Nanobody variants against a Chloroflexota response regulatory domain

The target is a response regulatory domain-containing protein from Chloroflexota.

Target sequence: MSEGLIIDDNRQTADALNQMLGVLGFKSRTAYGSSAAMAVLGTGFTPQFICLDINMPGVDGTEVLAYLRREPRLMNISVIVITSDDQPETRDKVMKLGATAMIIKPATIDSLESALKVSKLMT

Starting nanobody, numbered sequentially along the chain: EVQLVESGGGLVQPGRSLTLSCAASGFTVSDNLMGWYRQAPGKQRELVAAIGDETIYYADSVKGRFTISRDNAKNSIYLQMNSLRPEDTALYYCAAFLFGSMEWYWGQGTQVTVSS

The predicted pose of the binder on its target:
């Protein structure tokens, strides 16, 4: 388990997250959308952690989260939800579905570090 | 019942071409992630090519040589494999991820062997 997985259809956002995680000492792959993410996960890749954008077009990101939590290979992986939706109902929903942390966009090195610590990926 | 039936594998010489076909039933290929994965003996299964609703994905090792395509009328996907190399030798699987159920389905695989 040497790499995280970033799932976000916005290429600029995904690449920025990848670079910020690199500054924090984490290696990650980017998947630009749910189809790309499932293609990579279909290889048997088991990420160290997942950063998931729940506001992707065409696929309900909360259903992706539910899938991650029922799939035996993936069910214990830390999932950091990253979203532009700041409504309290969204936080309650994603945490109930099994997110380990949530970040309101835009992510920063500080917010990522805090989420990684909450997720027990950093001390 | 979801089924994926691969065909078109075989033994070919290096530099030649093959076309793999996958006929799907029980779901609509255009609504889901479809892909070709391969597994050589002693190696982990790897993505070869996938086709989703917005983009097509290729492994770096096959870019420019392989082309995935979809025929919605026949509910099928294809893999055109050109300029085949010995390292392309593998069991090739058709796969689908159905977003309606969030589940994977796999075919039995078709063997491709590239050898003199």
């Amino acid at each position: 388990m040497s790499e995280g997985l970033i799932i976000d259809d916005n290429r600029q956002t995904a690449d920025a997250l990848n670079q910020m995680l690199g500054v924090l000492g984490f290696k990650s792959r980017t998947a630009y959308g749910s189809s790309a993410a499932m293609a990579v996960l279909g290889t048997g890749f088991t990420p160290q952690f997942i950063c998931l954008d729940i506001n992707m077009p065409g696929v309900d990101g909360t259903e992706v989260l539910a899938y991650l939590r029922r799939e035996p290979r993936l069910m214990n992986i830390s999932v950091i939800v990253i979203t532009s939706d700041d409504q309290p109902e969204t936080r309650d929903k994603v945490m109930k579905l099994g997110a380990t942390a949530m970040i309101i966009k835009p992510a920063t090195i500080d917010s990522l570090e805090s989420a990684l610590k909450v997720s027990k990926l950093m001390t | 019942e979801v089924q994926l039936v691969e065909s078109g594998g075989g033994l070919v010489q290096p530099g030649r071409s093959l076309t793999l076909s996958c006929a799907a039933s029980g779901f609509t290929v255009s609504d889901n992630l479809m892909g070709w994965y391969r597994q050589a003996p002693g190696k982990q299964r790897e993505l070869v090519a996938a086709i989703g609703d917005e983009t097509i994905y290729y492994a770096d090792s096959v870019k420019g040589r392989f082309t995935i395509s979809r025929d919605n009328a026949k509910n099928s996907i294809y893999l055109q494999m050109n300029s085949l190399r010995p390292e392309d030798t593998a069991l090739y699987y058709c796969a689908a991820f159905l977003f309606g159920s969030m589940e994977w389905y796999w075919g039995q695989g078709t063997q491709v062997t590239v050898s003199s």

All structures and changes in binding described here are computed predictions, not measurements.

Problem 1. With the starting nanobody as the reference, how does Leu33Lys/Asp53Ser fare?

Solution. It is computed to be strongly unfavorable, so the reference stays. Leu33 in CDR1 rests against target Ser35, Met38 and Ala39, while Asp53 in CDR2 only grazes target Ser35. The variant cannot be placed reliably on the target. A charged lysine may suit this largely nonpolar patch poorly, but the two substitutions are not tested apart.

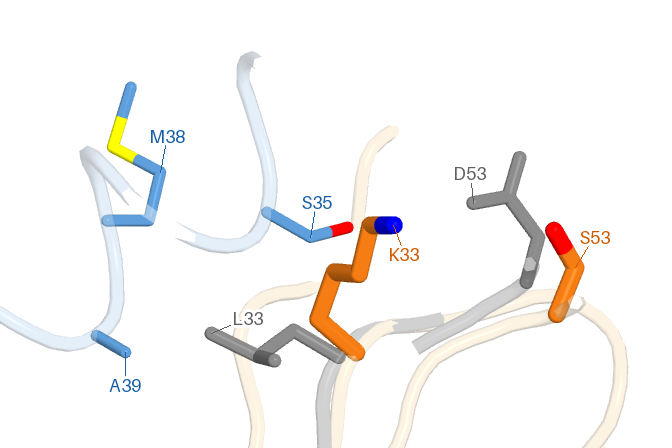
Leu33Lys/Asp53Ser is overlaid on the reference pose by target Ser35, Met38 and Ala39, with old side chains gray, new ones orange and target residues blue. In every panel, a dashed line is a polar contact in that particular model; only those that persist from model to model count as bonds in the text.

Problem 2. What does Gly52Asp/Glu54Gly do in CDR2?

Solution. This variant is superior by the score and becomes the reference. Gly52 hardly reaches target Ser35, whereas Asp52 lies against it and forms a hydrogen bond, a natural pairing for a carboxylate and a serine. Binder position 54 has no stable contact before or after, so Asp52 is the likelier contributor, though that is an inference. Elsewhere, binder Trp106 gains contact with target Gly42, and binder Tyr57 loses its hydrogen bond to the backbone of target Ala36.

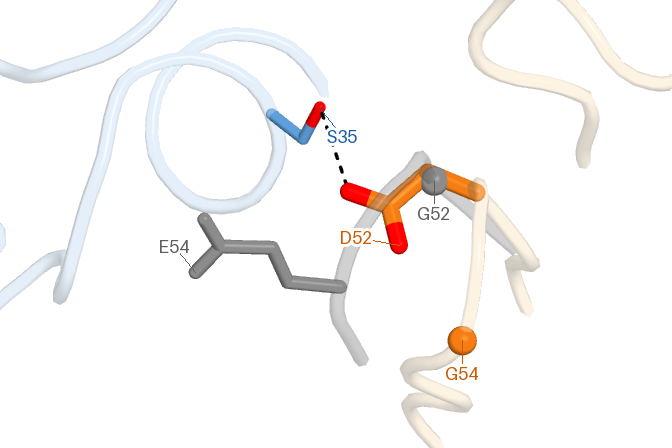
Gly52Asp/Glu54Gly is shown with target Ser35.

Problem 3. How does Met102Ile/Trp104Phe in CDR3 compare?

Solution. It is far inferior by the score and is dropped. Met102 touches target Val64 and Tyr67; Ile102 trades Val64 for target Glu63 and keeps a backbone hydrogen bond to target Arg70. Phe104 still covers target Met38 and Gly42 and touches Tyr67, but lacks the ring NH with which tryptophan can bond to that tyrosine. Binder Phe99 also loses target Ser34 and Ser35, suggesting that the loop as a whole sits less well.

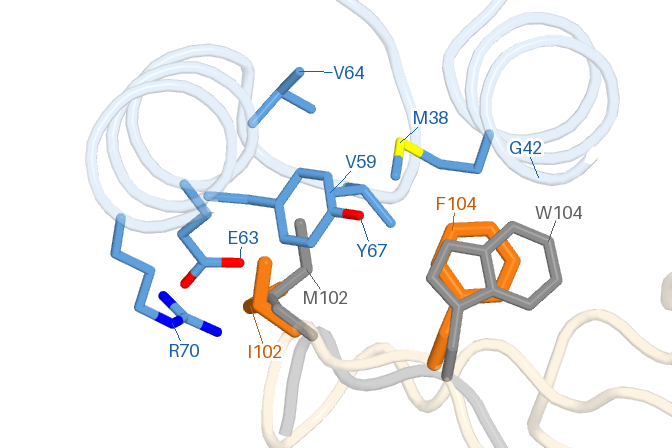
Met102Ile/Trp104Phe appears with target Met38, Gly42, Glu63, Val64, Tyr67 and Arg70.

Problem 4. What follows from Phe99Trp/Met102Phe in the same loop?

Solution. The pair is computed to be favorable, and both substitutions join Asp52 and Gly54 in the reference. Trp99 keeps the contacts of Phe99 with target Ser34, Ser35 and Val59 and adds Met38. Phe102 gives up the backbone hydrogen bond to target Arg70 but lies across target Glu63, Val64 and Tyr67. The larger aromatic surfaces plausibly cover the nonpolar parts of these helices more fully.

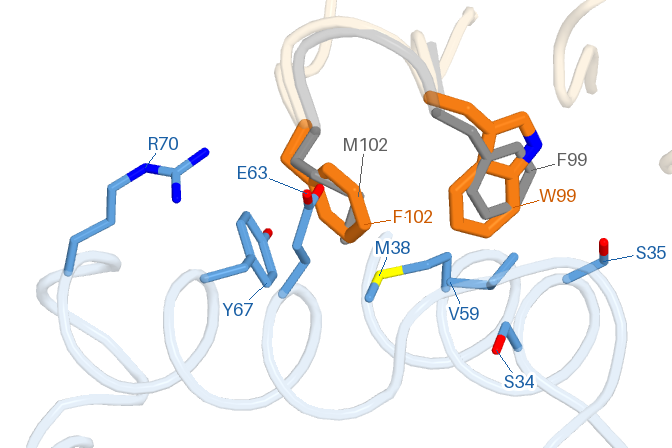
Phe99Trp/Met102Phe is drawn with target Ser34, Ser35, Met38, Val59, Glu63 and Tyr67.

Problem 5. What happens when Asp52Gly/Trp99Phe restores two starting residues?

Solution. The result is far inferior by the score, and the reference stands. Gly52 loses the hydrogen bond to target Ser35, and Phe99 no longer reaches target Val59. Binder Tyr57 also parts from target Ser35, and framework Arg45 loses its bond to the backbone of target Gly42. Shrinking both residues seems to loosen the interface beyond their own sites.

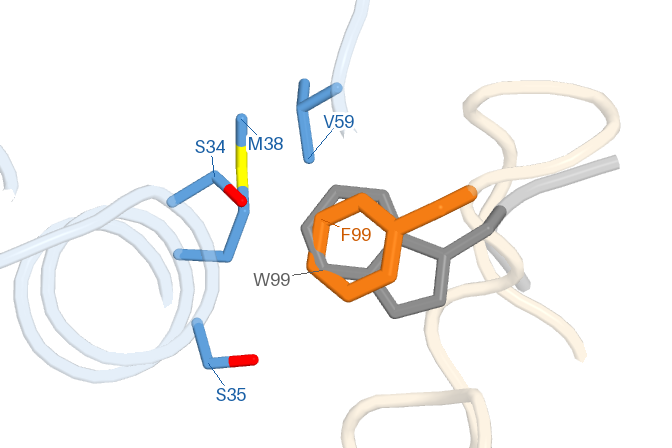
Trp99Phe is shown among target Ser34, Ser35, Met38 and Val59.

Problem 6. Does Leu33Val/Phe102Glu help or hurt?

Solution. It is computed to be strongly unfavorable and is not kept. The shorter Val33 touches target Ser35 in place of Met38 and Ala39. Glu102 forms a salt bridge with target Arg70 but forfeits the ring's contacts with target Glu63, Val64 and Tyr67. Binder Trp104 loses its hydrogen bond to target Tyr67, and binder Tyr57 and Trp99 leave target Ser35. One charge pair apparently cannot repay these losses.

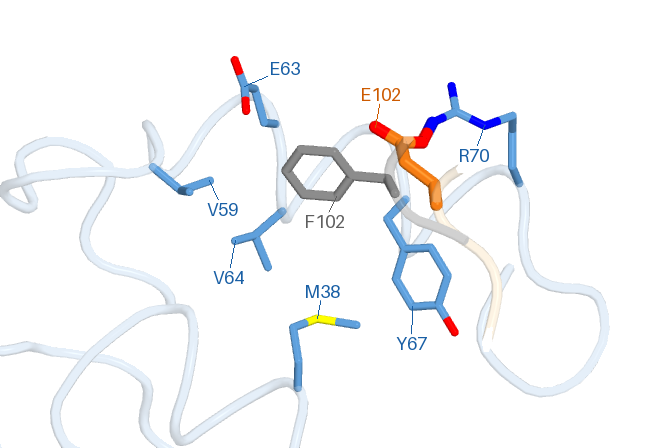
Phe102Glu appears beside target Glu63, Val64, Tyr67 and Arg70.

Problem 7. What is the effect of Phe97Trp/Trp104Thr in CDR3?

Solution. By the score it is far inferior, leaving the reference unchanged. Phe97 sits against target Met38 and Tyr67, while Trp104 covers target Met38 and Gly42 and bonds to that same tyrosine. No dependable arrangement is predicted for the variant, so its contacts are unknown. Threonine may be too small to replace a ring, the enlarged residue 97 may crowd its neighbors, or both.

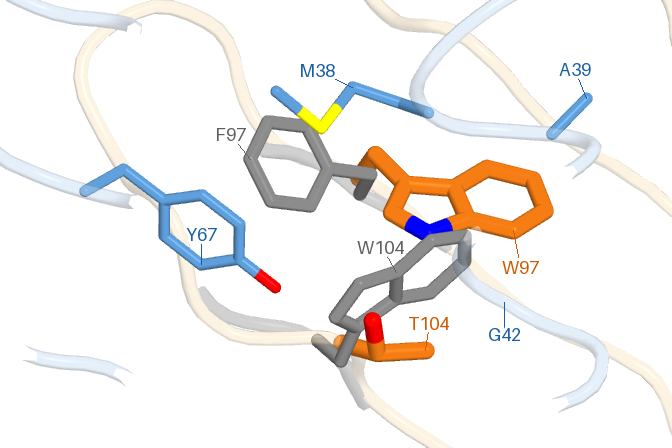
Phe97Trp/Trp104Thr is overlaid on the reference pose with target Met38, Ala39, Gly42 and Tyr67.

Problem 8. How does Phe97Trp/Phe102Arg perform?

Solution. The combination is computed to be strongly unfavorable and is set aside. Trp97 meets target Met38 and Tyr67 just as Phe97 does, so its contacts explain little. Arg102 replaces aromatic packing with a salt bridge to target Glu63 and a backbone hydrogen bond to target Arg70, but also brings its positive charge close to that arginine. Lost packing and repulsion may both contribute.

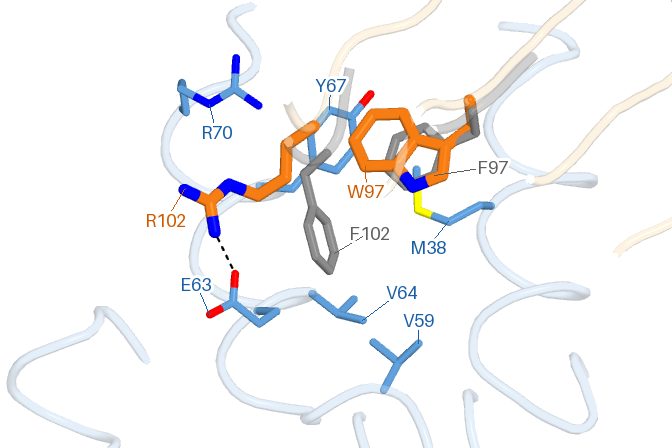
Phe97Trp/Phe102Arg is drawn with target Met38, Glu63, Val64, Tyr67 and Arg70.

Problem 9. Where does Phe102Met/Trp104Phe rank?

Solution. It is about level by the score, and the reference is retained. Met102 touches target Glu63, Val64 and Tyr67, as Phe102 does, and adds a backbone hydrogen bond to target Arg70. Phe104 stays on target Met38 and Gly42 without bonding to Tyr67, so that bond seems dispensable here. Phe104 also occurs in variant 3, whose decline may therefore owe more to Ile102 or to having Phe99 in the loop.

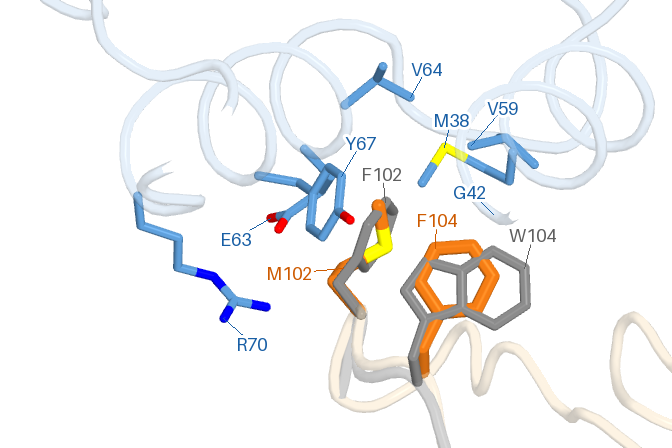
Phe102Met/Trp104Phe is shown with target Met38, Gly42, Glu63, Val64, Tyr67 and Arg70.

Problem 10. What comes of Leu33Thr/Trp99Met?

Solution. Far inferior by the score, this variant is discarded. In the reference, Leu33 contacts target Met38 and Ala39, and Trp99 spans target Ser34, Ser35, Met38 and Val59. The prediction finds no trustworthy placement for the variant. Both replacements are smaller, and threonine is more polar than leucine, so together they may leave the surface around target Met38 poorly covered.

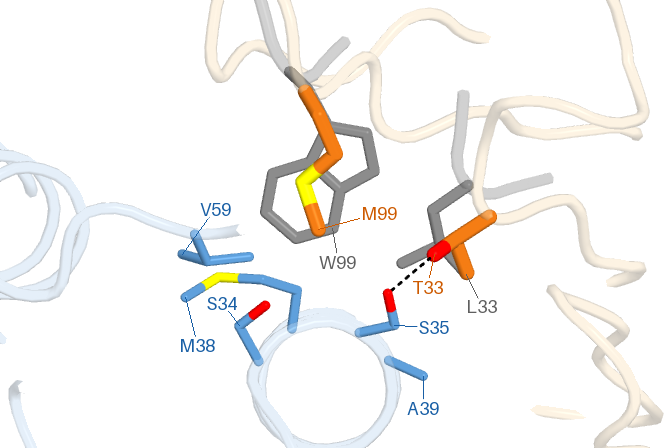
Leu33Thr/Trp99Met appears with target Ser34, Ser35, Met38, Ala39 and Val59.

Problem 11. How does the design respond to Leu33Asn/Ser101Pro?

Solution. The change is computed to be strongly unfavorable, and the reference holds. Asn33 hydrogen-bonds to the backbone of target Ser35 but abandons leucine's contacts with target Met38 and Ala39. In CDR3, the backbone bond from Ser101 to target Arg70 disappears, and Pro101 only brushes that residue. Proline also restricts loop shape, so either substitution could be responsible.

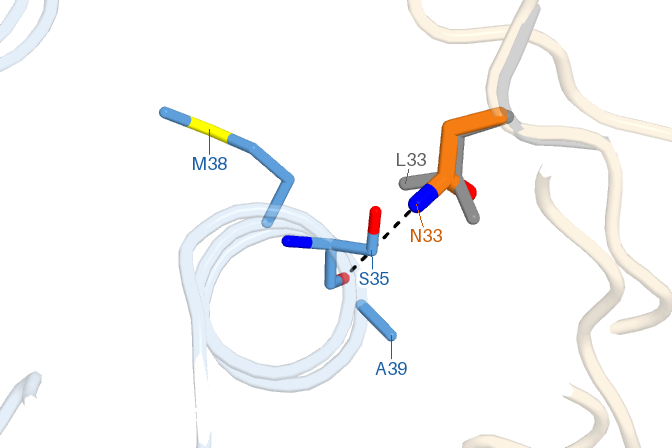
Leu33Asn is drawn beside target Ser35, Met38 and Ala39.

Problem 12. What is predicted for Tyr57Arg/Phe102Asn?

Solution. The pair is far inferior by the score and is not adopted. Arg57 in CDR2 preserves tyrosine's contacts with target Ser35 and Ala36 and adds a bond to that serine's backbone. Asn102 hydrogen-bonds to target Glu63 and, through its backbone, to target Arg70, but the ring's packing is gone. Binder Trp104 gains packing against target Tyr67, while binder Leu33 loses target Ala39. Extra hydrogen bonds appear to be a poor exchange for nonpolar contact here.

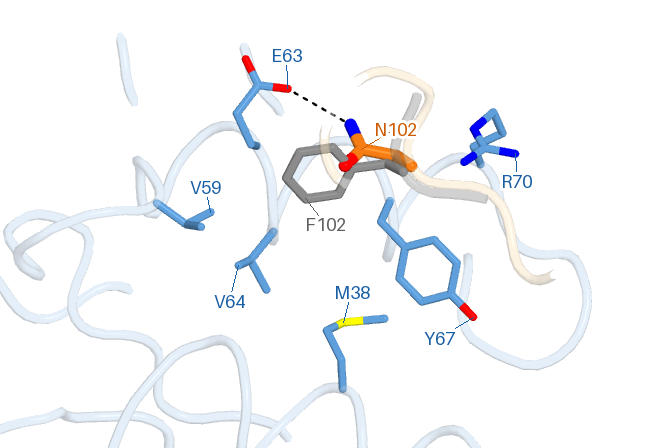
Phe102Asn is shown near target Glu63, Val64, Tyr67 and Arg70.

Problem 13. How does Tyr57Thr/Phe102Ile compare with the reference?

Solution. It is computed to be strongly unfavorable and goes no further. The short Thr57 loses tyrosine's hold on target Ser35 and Ala36. Ile102 touches target Glu63 and Tyr67 and makes a backbone bond to Arg70, but misses target Val64, as in variant 3. A new salt bridge from binder Glu103 to target Arg70 and packing of binder Trp104 against target Tyr67 do not compensate. Shape may matter alongside nonpolar character at position 102, though Thr57 could also explain the decline.

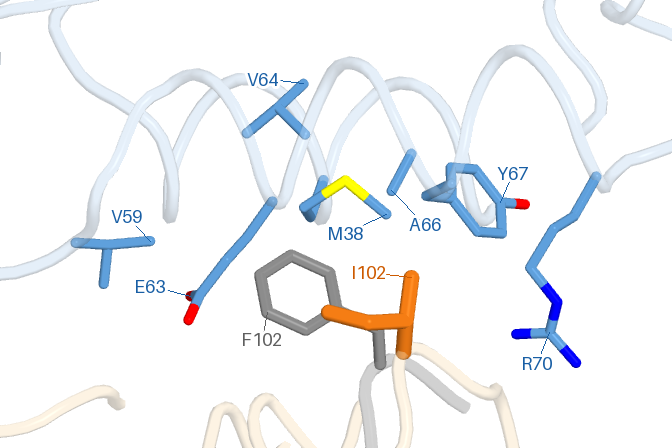
Phe102Ile appears among target Glu63, Val64, Ala66, Tyr67 and Arg70.

Problem 14. What does Ala50Leu/Asp52His do in CDR2?

Solution. The variant is far inferior by the score, so neither substitution is kept. Leu50 presses against target Ala39, which Ala50 scarcely reaches, and His52 touches target Ser35 without aspartate's hydrogen bond. Binder Glu103 gains a salt bridge to target Arg70, but framework Tyr37 and Arg45 lose their bonds to the target backbone at Ala39 and Gly42, and binder Tyr57 leaves target Ser35. The added bulk may push the nanobody away from this helix.

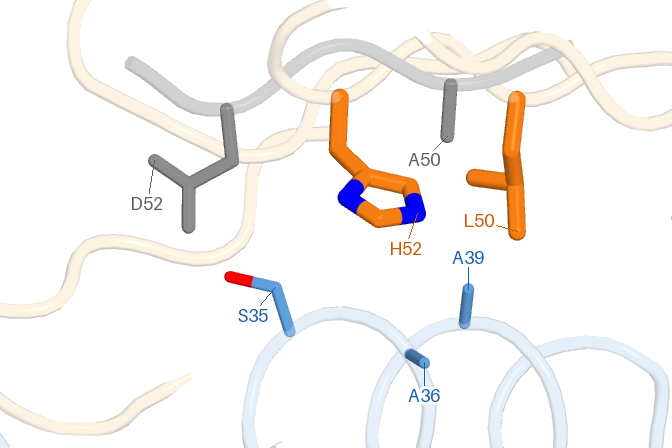
Ala50Leu/Asp52His is drawn with target Ser35, Ala36 and Ala39.

Problem 15. How does Asp52Tyr/Trp99Phe fare?

Solution. It is computed to be unfavorable, and the reference remains. Tyr52 lies against target Ser35 without a hydrogen bond, while Phe99 keeps target Ser35 and Val59 but loses Ser34 and Met38. Binder Tyr57 gains a hydrogen bond to target Ser35. The decline is milder than in variant 5, which differs only in having Gly52, perhaps because tyrosine preserves contact that glycine cannot.

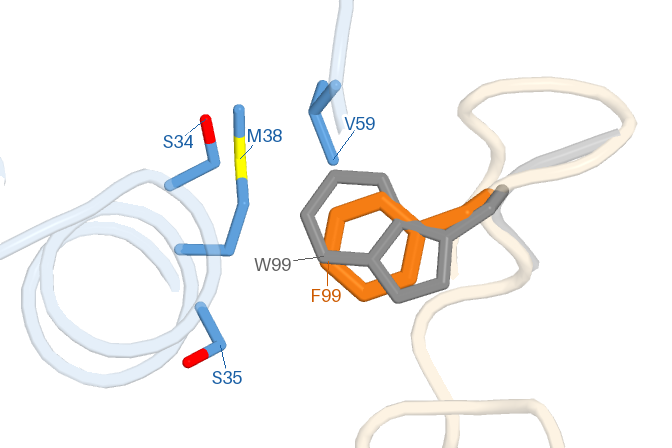
Trp99Phe appears beside target Ser34, Ser35, Met38 and Val59.

Problem 16. What is the effect of Leu33Glu/Phe102Glu?

Solution. By the score this variant is far inferior, and it is dropped. Leu33 covers target Met38 and Ala39 in the reference, and Phe102 covers target Glu63, Val64 and Tyr67. With both glutamates, the modelled complex is too uncertain to assign contacts. Burying carboxylates against these largely nonpolar patches is probably costly.

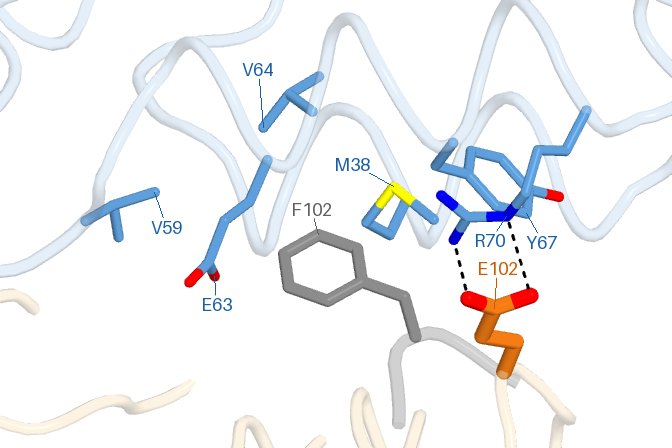
Phe102Glu is shown with target Glu63, Val64, Tyr67 and Arg70.

The best design overall is variant 4, carrying Gly52Asp/Glu54Gly/Phe99Trp/Met102Phe. It is far superior to the start by the score, and its interface is predicted with confidence.

Final sequence: EVQLVESGGGLVQPGRSLTLSCAASGFTVSDNLMGWYRQAPGKQRELVAAIDDGTIYYADSVKGRFTISRDNAKNSIYLQMNSLRPEDTALYYCAAFLWGSFEWYWGQGTQVTVSS

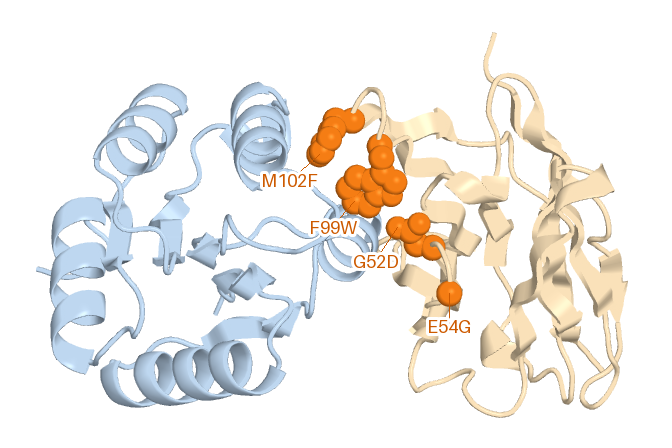
The whole final complex shows the target in pale blue and the binder in pale orange, with side chains that differ from the start as orange spheres.

The predictions favor a binder that covers target Met38, Ala39, Val59, Val64 and Tyr67 with nonpolar side chains: leucine at binder position 33, phenylalanine at 97, tryptophan at 99, phenylalanine at 102 and tryptophan at 104. With Trp99 present, Met102 and Phe104 together serve about equally well. Around this core, they favor hydrogen bonds from binder Asp52 to target Ser35 and from the backbone of binder Ser101 to target Arg70, with binder Tyr57 resting on target Ser35 and Ala36. Framework Tyr37, Gln44 and Arg45 bond to the target backbone at Ala39, Thr43 and Gly42, respectively.

Because the substitutions come in pairs, preferences at single positions remain inferences. On that basis, the predictions disfavor smaller, polar or charged residues at binder position 33, smaller ones at 99, and isoleucine or polar and charged residues at 102. They also weigh against added bulk at 50 and 52 together, and against giving up nonpolar packing for a new salt bridge or hydrogen bond.